The target is a DUF4160 domain-containing protein from Caulobacteraceae, and the sequence used here may be just one domain of it. Its site is a helical stretch that mixes hydrophobic and charged side chains, together with nearby loops, one of them rich in proline and aspartate.

Target sequence: MPTIAFFYGIAIRMYFNDHAPAHVHAYHGGLEARFDIATGKMIDGRLGRKQRKIVENWILMYGRELNAAWTAVRNDETPERIPGPDTDHDI

The binder is a nanobody (VHH), starting from: QLQLVESGGGLVQPGGSLRLSCAASGFTFSRHPMAWVRQPHGKGLEYIATIIPSADRTWYSDSVKGRFTISRDNAKNTLYLQMNSLKPEDTAMYYCARLRLIYTGPEIAYKGQGTQVTVSS

In silico complex, binder last:
């Protein structure tokens, strides 16, 4: 269950061998929701309104990197960490 | 040492074209959403075009949609704005900006010094 991003107190995780469609789990404040990588939309679960909005927009921004991470976890490989909206992972 | 250096501005007649360039350095350009913003003399900043890191999605303000094209070359760390069918109301200082996403939407994290575009007969 690698954490692939962390921003604004939100942890973004993928699970090895998880079921299609490609998605991430977002955790904040004891809440959990799943988000579709292709659309950025919440599939199920709950988050606060602000957290949901930033996760949706972040997914659309980094969709290519998220798809690469999904492919890695499907192959039992460690996915690369993805930058948060306010960070540069090269720093 | 983060730098955004705009070039390609100048004086052009109505109906003309210009291509702006922005050379980026001091950060991993390919990882950041970018924008062109403009400021007409004596007025506030206007977001005119944005582009995500992969270049797969863009946004344009209604004032420039159909006339301007934002693009990026991640291998050259360069952002571009192709401006066609220029109008006098496009006269402004044009800035390259690195964006960040906050709760209310994208905001400018860094802005260059700008390049002047003047559209006049």
């Amino acid at each position: 269950m690698p954490t692939i991003a962390f921003f604004y107190g939100i942890a973004i995780r993928m699970y090895f061998n998880d079921h299609a469609p490609a998605h991430v789990h977002a955790y904040h404040g004891g809440l959990e929701a799943r988000f579709d990588i292709a659309t950025g939309k919440m599939i199920d679960g709950r988050l606060g309104r602000k957290q949901r909005k930033i996760v949706e927009n972040w997914i659309l921004m980094y969709g290519r990197e998220l798809n690469a991470a999904w492919t890695a976890v499907r192959n039992d490989e460690t996915p690369e960490r993805i930058p948060g909206p306010d960070t540069d992972h090269d720093i | 040492q983060l730098q955004l250096v705009e070039s390609g501005g100048g004086l052009v007649q109505p109906g003309g074209s210009l291509r702006l360039s922005c050379a980026a350095s001091g950060f991993t350009f390919s990882r950041h959403p970018m924008a062109w913003v403009r400021q007409p003399h004596g007025k506030g900043l206007e977001y005119i075009a944005t582009i995500i890191p992969s270049a797969d999605r863009t946004w344009y303000s209604d004032s420039v949609k159909g006339r301007f094209t934002i693009s990026r070359d991640n291998a050259k760390n360069t952002l571009y704005l192709q401006m066609n069918s220029l109008k006098p109301e496009d006269t402004a200082m044009y800035y390259c900006a690195r964006l960040r996403l906050i709760y209310t939407g994208p905001e400018i994290a860094y802005k260059g010094q700008g390049t002047q575009v003047t559209v006049s007969s």

Numbering runs sequentially along each chain, not by an antibody scheme. The helical part of the site spans target K50 to E65, and the loops supply Y8, P83 and P85 to D88. All structures and binding outcomes here are predictions, with no measured affinities behind them. Each design alters the best one so far, called the working design. At first this is the starting nanobody, which the model cannot place reliably on the target.

The first design makes the change Y103N in CDR3, and computed binding goes down. A large aromatic side chain gives way to a small amide, but neither version has a dependable pose, so contacts cannot explain the drop.

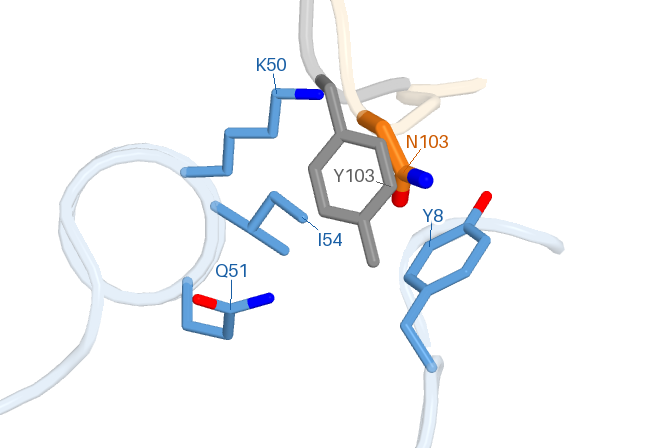
Binder change Y103N, with the old side chain in gray, the new one in orange, and target Y8, K50, Q51 and I54 in blue. Throughout, dashed lines are the polar contacts of just the one model drawn; the text goes by what most predictions agree on, which may be fewer bonds.

L101F, also in CDR3, is computed to be unfavorable. The position stays hydrophobic while becoming bulkier and flatter. With the binder's placement still uncertain, there is no telling whether the ring crowds the target.

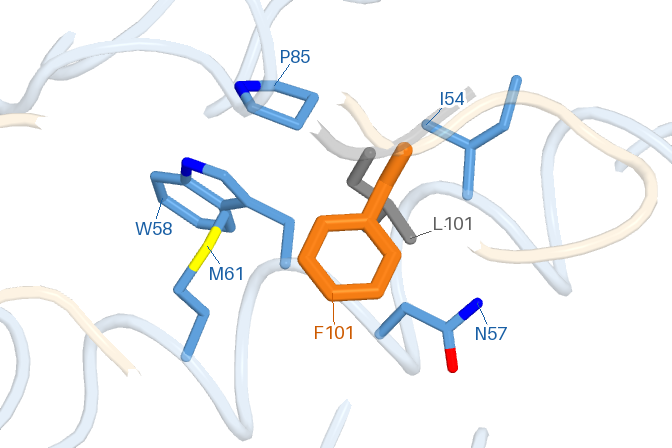
L101F beside target I54, N57, W58, M61 and P85.

With P33L in CDR1, the nanobody is less likely to bind, by the model. Proline restricts the backbone, so replacing it may loosen the loop, though there are no reliable contacts to support that reading.

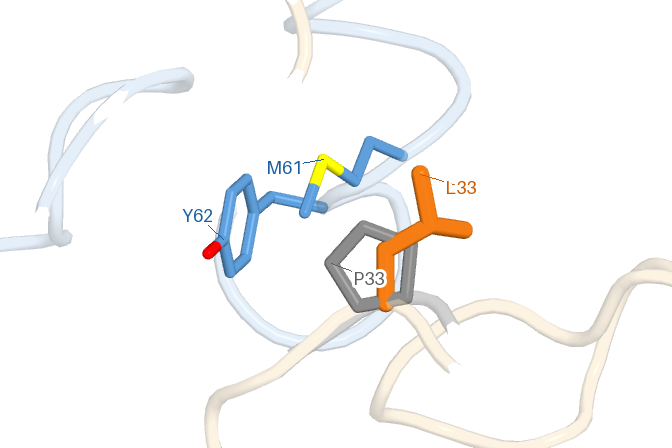
P33L near target M61 and Y62.

The next design pairs I52F in CDR2 with R98F at the base of CDR3, and computed binding falls. It adds two aromatic rings and removes a positive charge without producing a settled pose. Neither change can be blamed separately.

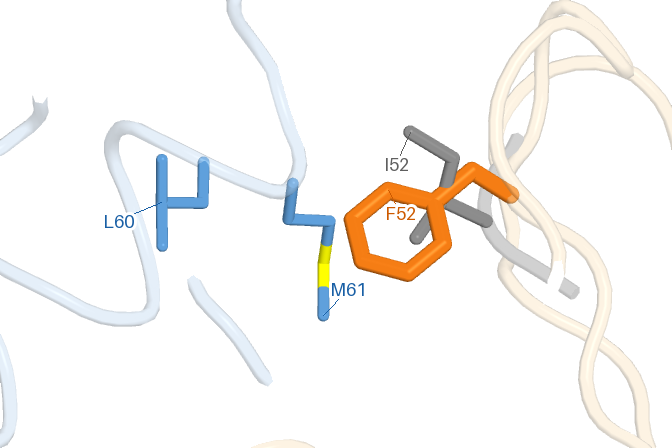
I52F with target L60 and M61.

D56E in CDR2 leaves computed binding about where it was. The acidic side chain grows by one carbon, and the binder's position remains unresolved. The starting sequence is still the working design.

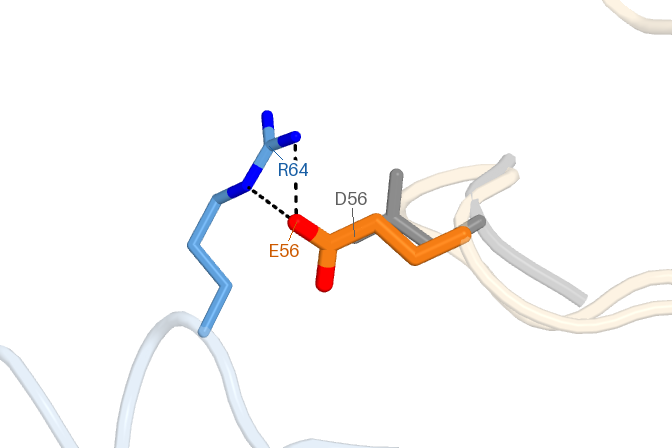
D56E next to target R64.

R31H in CDR1 is computed to be favorable. The model now places the binder with confidence: H31 hydrogen-bonds through its backbone to target Y62 and rests against target P83. A compact, mostly neutral ring may suit that proline surface better than a long, charged arginine, although there is no reliable earlier pose for comparison. This becomes the working design.

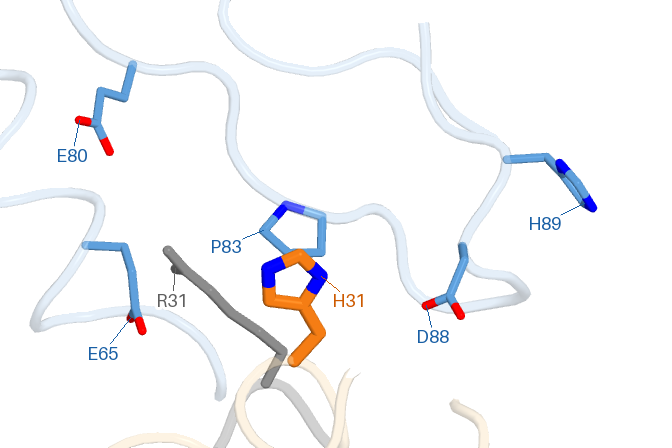
R31H among target E65, E80, P83, D88 and H89.

When I52S in CDR2 and Y103F in CDR3 are made together, computed binding goes up. S52 touches target M61, as the isoleucine did. F103 keeps the tyrosine's contact with target K50 and adds a hydrogen bond from its backbone to target N57. Elsewhere, binder H32 gains a hydrogen bond to target T87, and binder S54 gains them to target R64 and E65. Binder D56 loses its salt bridge to target R64, and binder L101 leaves target I54. The interface appears to resettle, and this design alone cannot show which change is responsible. Both are carried forward.

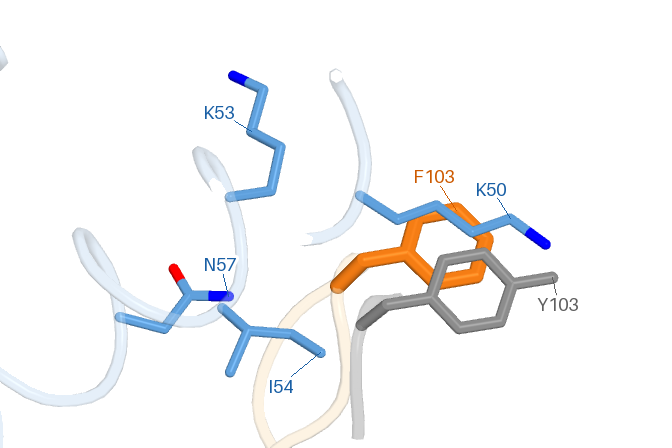
Y103F alongside target K50, K53, I54 and N57.

S54A in CDR2 makes the nanobody more likely to bind, by the model. Alanine retains the backbone hydrogen bond and the packing with target R64, but gives up the serine's hydrogen bond to target E65. Binder D56 also ends up near the like charge of E65. These contacts do not explain the gain, though an exposed hydrogen bond can be worth little when water competes for it. A54 joins the working design.

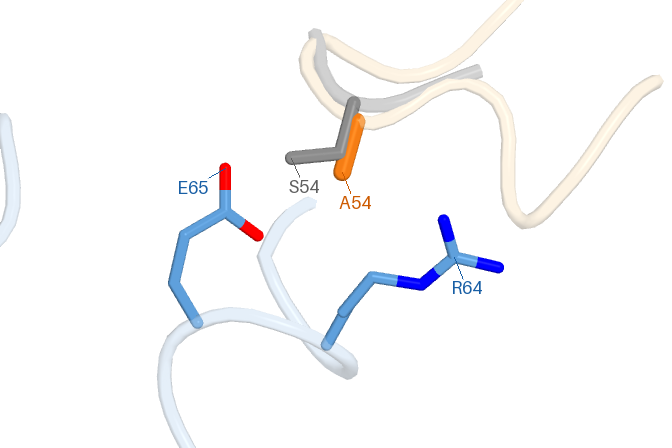
S54A with target R64 and E65.

D56N is computed to be unfavorable. The aspartate lies against target R64 and hydrogen-bonds to its backbone, while asparagine keeps only the packing. Binder S52 also parts from target M61, and the backbones of binder L101 and I102 lose their hydrogen bonds to target Y8 and N57, respectively. Removing the repulsion with target E65 apparently does not make up for losing an anchor, so D56 stays.

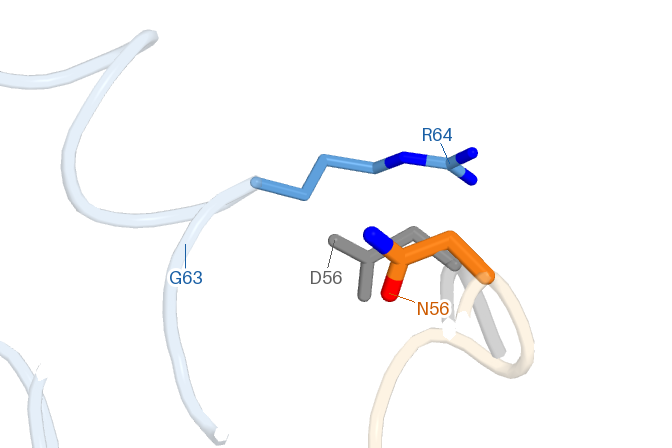
D56N beside target G63 and R64.

Combining F27H in CDR1 with P53M in CDR2 sends computed binding sharply down. Beforehand, F27 only grazes target D90, whereas P53 sits against target M61 and Y62. Afterward, the binder has no reliable placement at all. Losing a rigid proline at the hydrophobic patch is a plausible cause, but F27 may help shape its own loop, and the two effects are not separated. Neither change is kept.

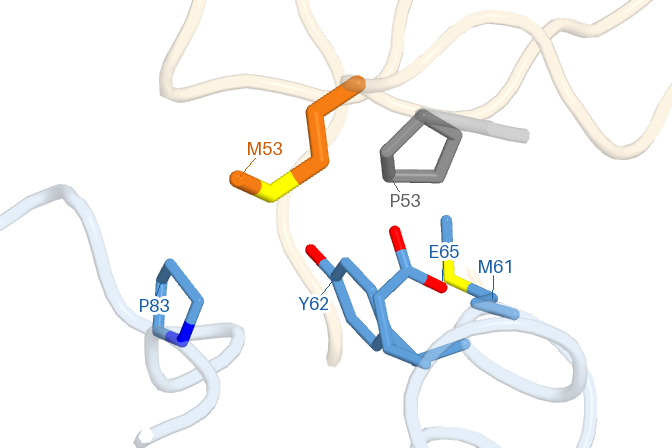
P53M near target M61, Y62, E65 and P83.

With R57V in CDR2, computed binding drops. Arginine lies against target L60, which the shorter valine hardly reaches. Binder H32 gains contact with target D88, and binder D56 is no longer close to target E65, but these shifts do not compensate. The arginine's long stem may be serving as a packing surface, and it is retained.

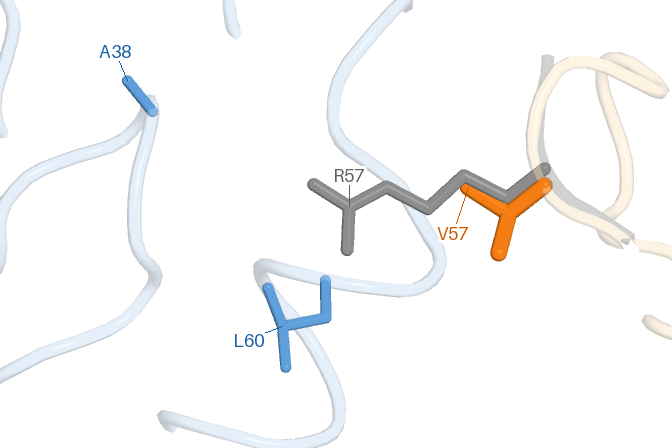
R57V with target A38 and L60.

H32Y in CDR1 is computed to be about neutral. In the current working design, H32 only brushes target Y62 and T87, and tyrosine does the same. The larger ring finds no new interaction and is not adopted.

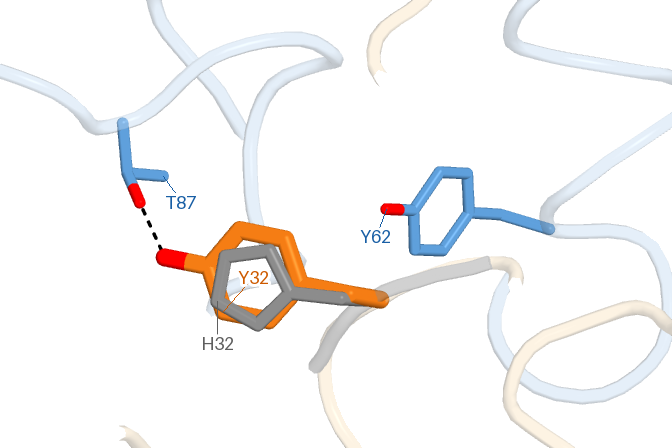
H32Y next to target Y62 and T87.

F103Y restores the original CDR3 tyrosine, and computed binding holds roughly steady. Either residue contacts target K50 and bonds through its backbone to target N57, although binder L101 loses its hydrogen bond to target Y8 in the tyrosine version. The hydroxyl seems to matter little. That points to I52S as the more useful half of the earlier pair, with the caveat that position 54 has since changed. The working design keeps F103.

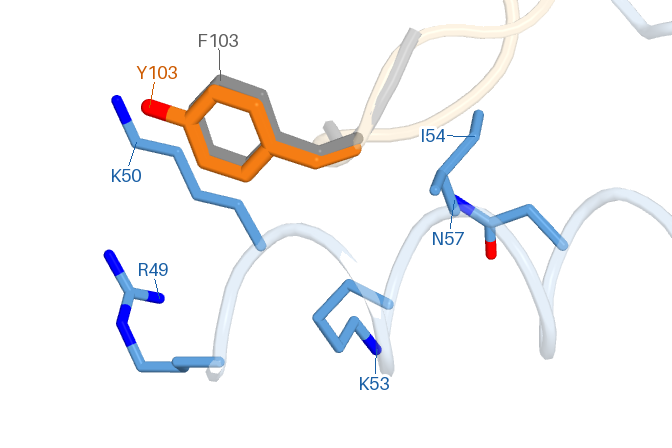
F103Y among target R49, K50, K53, I54 and N57.

R57L leaves the nanobody less likely to bind, by the model. Like valine, leucine makes only glancing contact with target L60, where arginine packs. Binder S52 also loses target M61, and the main-chain hydrogen bond between binder L101 and target P85 disappears. Hydrophobicity alone seems no substitute for arginine's reach or charge, and the change is dropped.

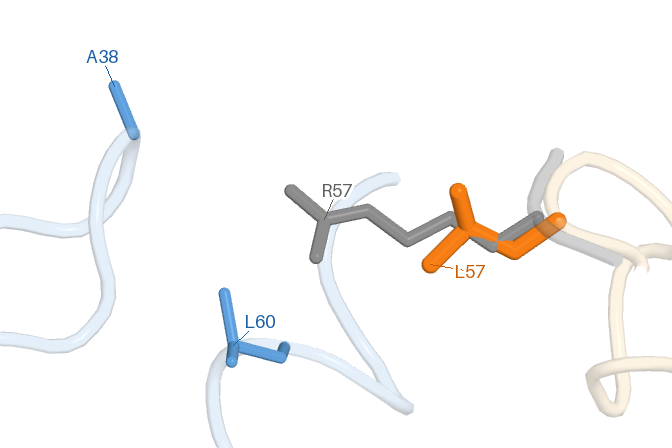
R57L beside target A38 and L60.

D56G is computed to be strongly unfavorable. With no side chain, the position loses its hydrogen bond to the backbone of target R64 and nearly all its packing there. As with asparagine, the bonds from binder L101 to target Y8 and from binder I102 to target N57 go too. The lost packing and glycine's flexibility may explain the larger penalty. D56 remains in place.

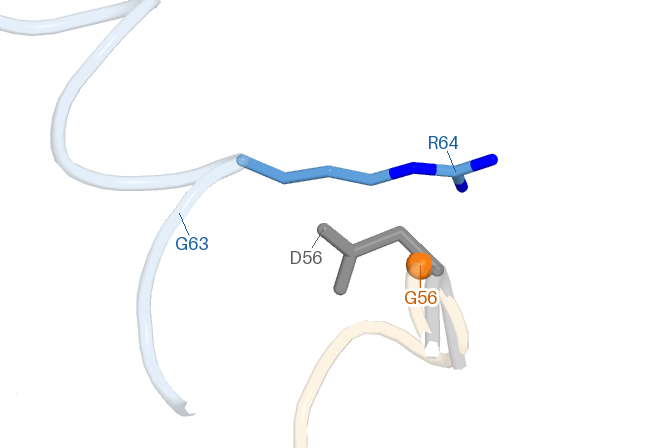
D56G near target G63 and R64.

R57P lowers computed binding. Proline scarcely meets target L60. Neighboring binder D56 trades its hydrogen bond to the backbone of target R64 for a salt bridge with that residue, and moves clear of target E65. The charge pairing looks better, yet valine, leucine and proline all weaken the L60 contact and all fare worse, which suggests that this contact matters. The working design is unchanged.

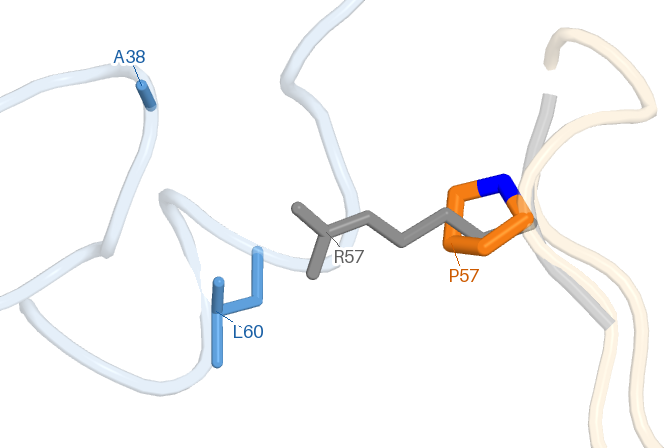
R57P alongside target A38 and L60.

With H32N in CDR1, computed binding goes up by a large margin. Where histidine only skims target Y62 and T87, asparagine both hydrogen-bonds to T87 and packs against it. Its small amide probably meets the threonine in a geometry that neither the histidine nor the tyrosine ring achieves in this background. The change is kept.

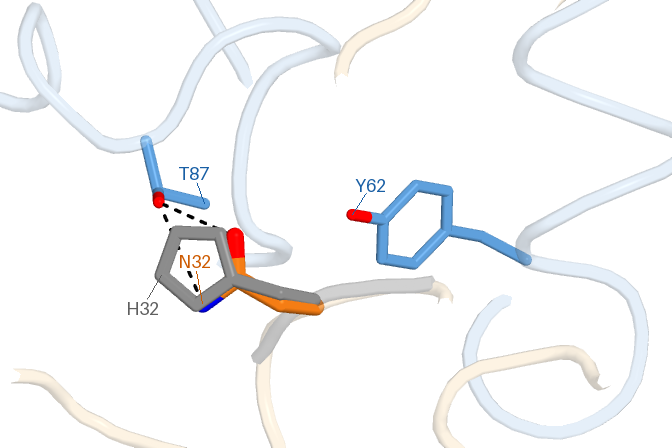
H32N with target Y62 and T87.

The best design overall carries R31H, H32N, I52S, S54A and Y103F. By the model, it is far more likely to bind than the starting nanobody, and its interface is predicted with confidence.

Final sequence: QLQLVESGGGLVQPGGSLRLSCAASGFTFSHNPMAWVRQPHGKGLEYIATISPAADRTWYSDSVKGRFTISRDNAKNTLYLQMNSLKPEDTAMYYCARLRLIFTGPEIAYKGQGTQVTVSS

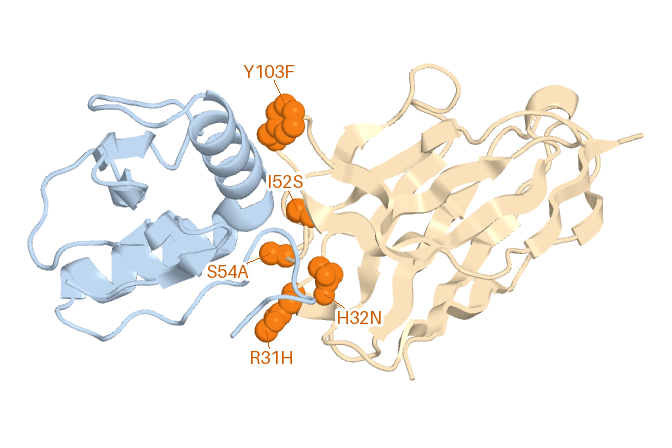
The whole final complex, with the target in pale blue, the binder in pale orange, and side chains that differ from the start as orange spheres.

For this target, the predictions favor a binder that surrounds target M61 and pins the edges of that patch with hydrogen bonds. Binder P33, S52, P53, W59 and L101 all contact M61, and L101 also reaches target W58 and P85. The favored arrangement has prolines at 33 and 53, a small side chain at 52 and leucine at 101, although the evidence for 52 and 53 comes from paired changes.

Along the target's acidic loop, the model prefers compact polar residues in CDR1: histidine at 31 against target P83, and especially asparagine at 32 for target T87. Binder R98 adds a salt bridge to target D88, and binder R100 lies against target D86. On the helical side, it favors alanine over serine at 54, aspartate at 56 to bond with the backbone of target R64, and arginine at 57 to reach target L60. The backbones of binder I102 and F103 hold target N57, and either phenylalanine or tyrosine serves at 103 against target K50.

The predictions argue against adding bulk around target M61, replacing the binder's aromatic 103 with asparagine, putting shorter hydrophobic residues at 57, or exchanging D56 for asparagine or glycine. The first two cautions rest on designs without a reliable pose. The last two show that a more hydrophobic residue, or relief from a nearby like charge, can still lower computed binding when an existing contact is lost with it.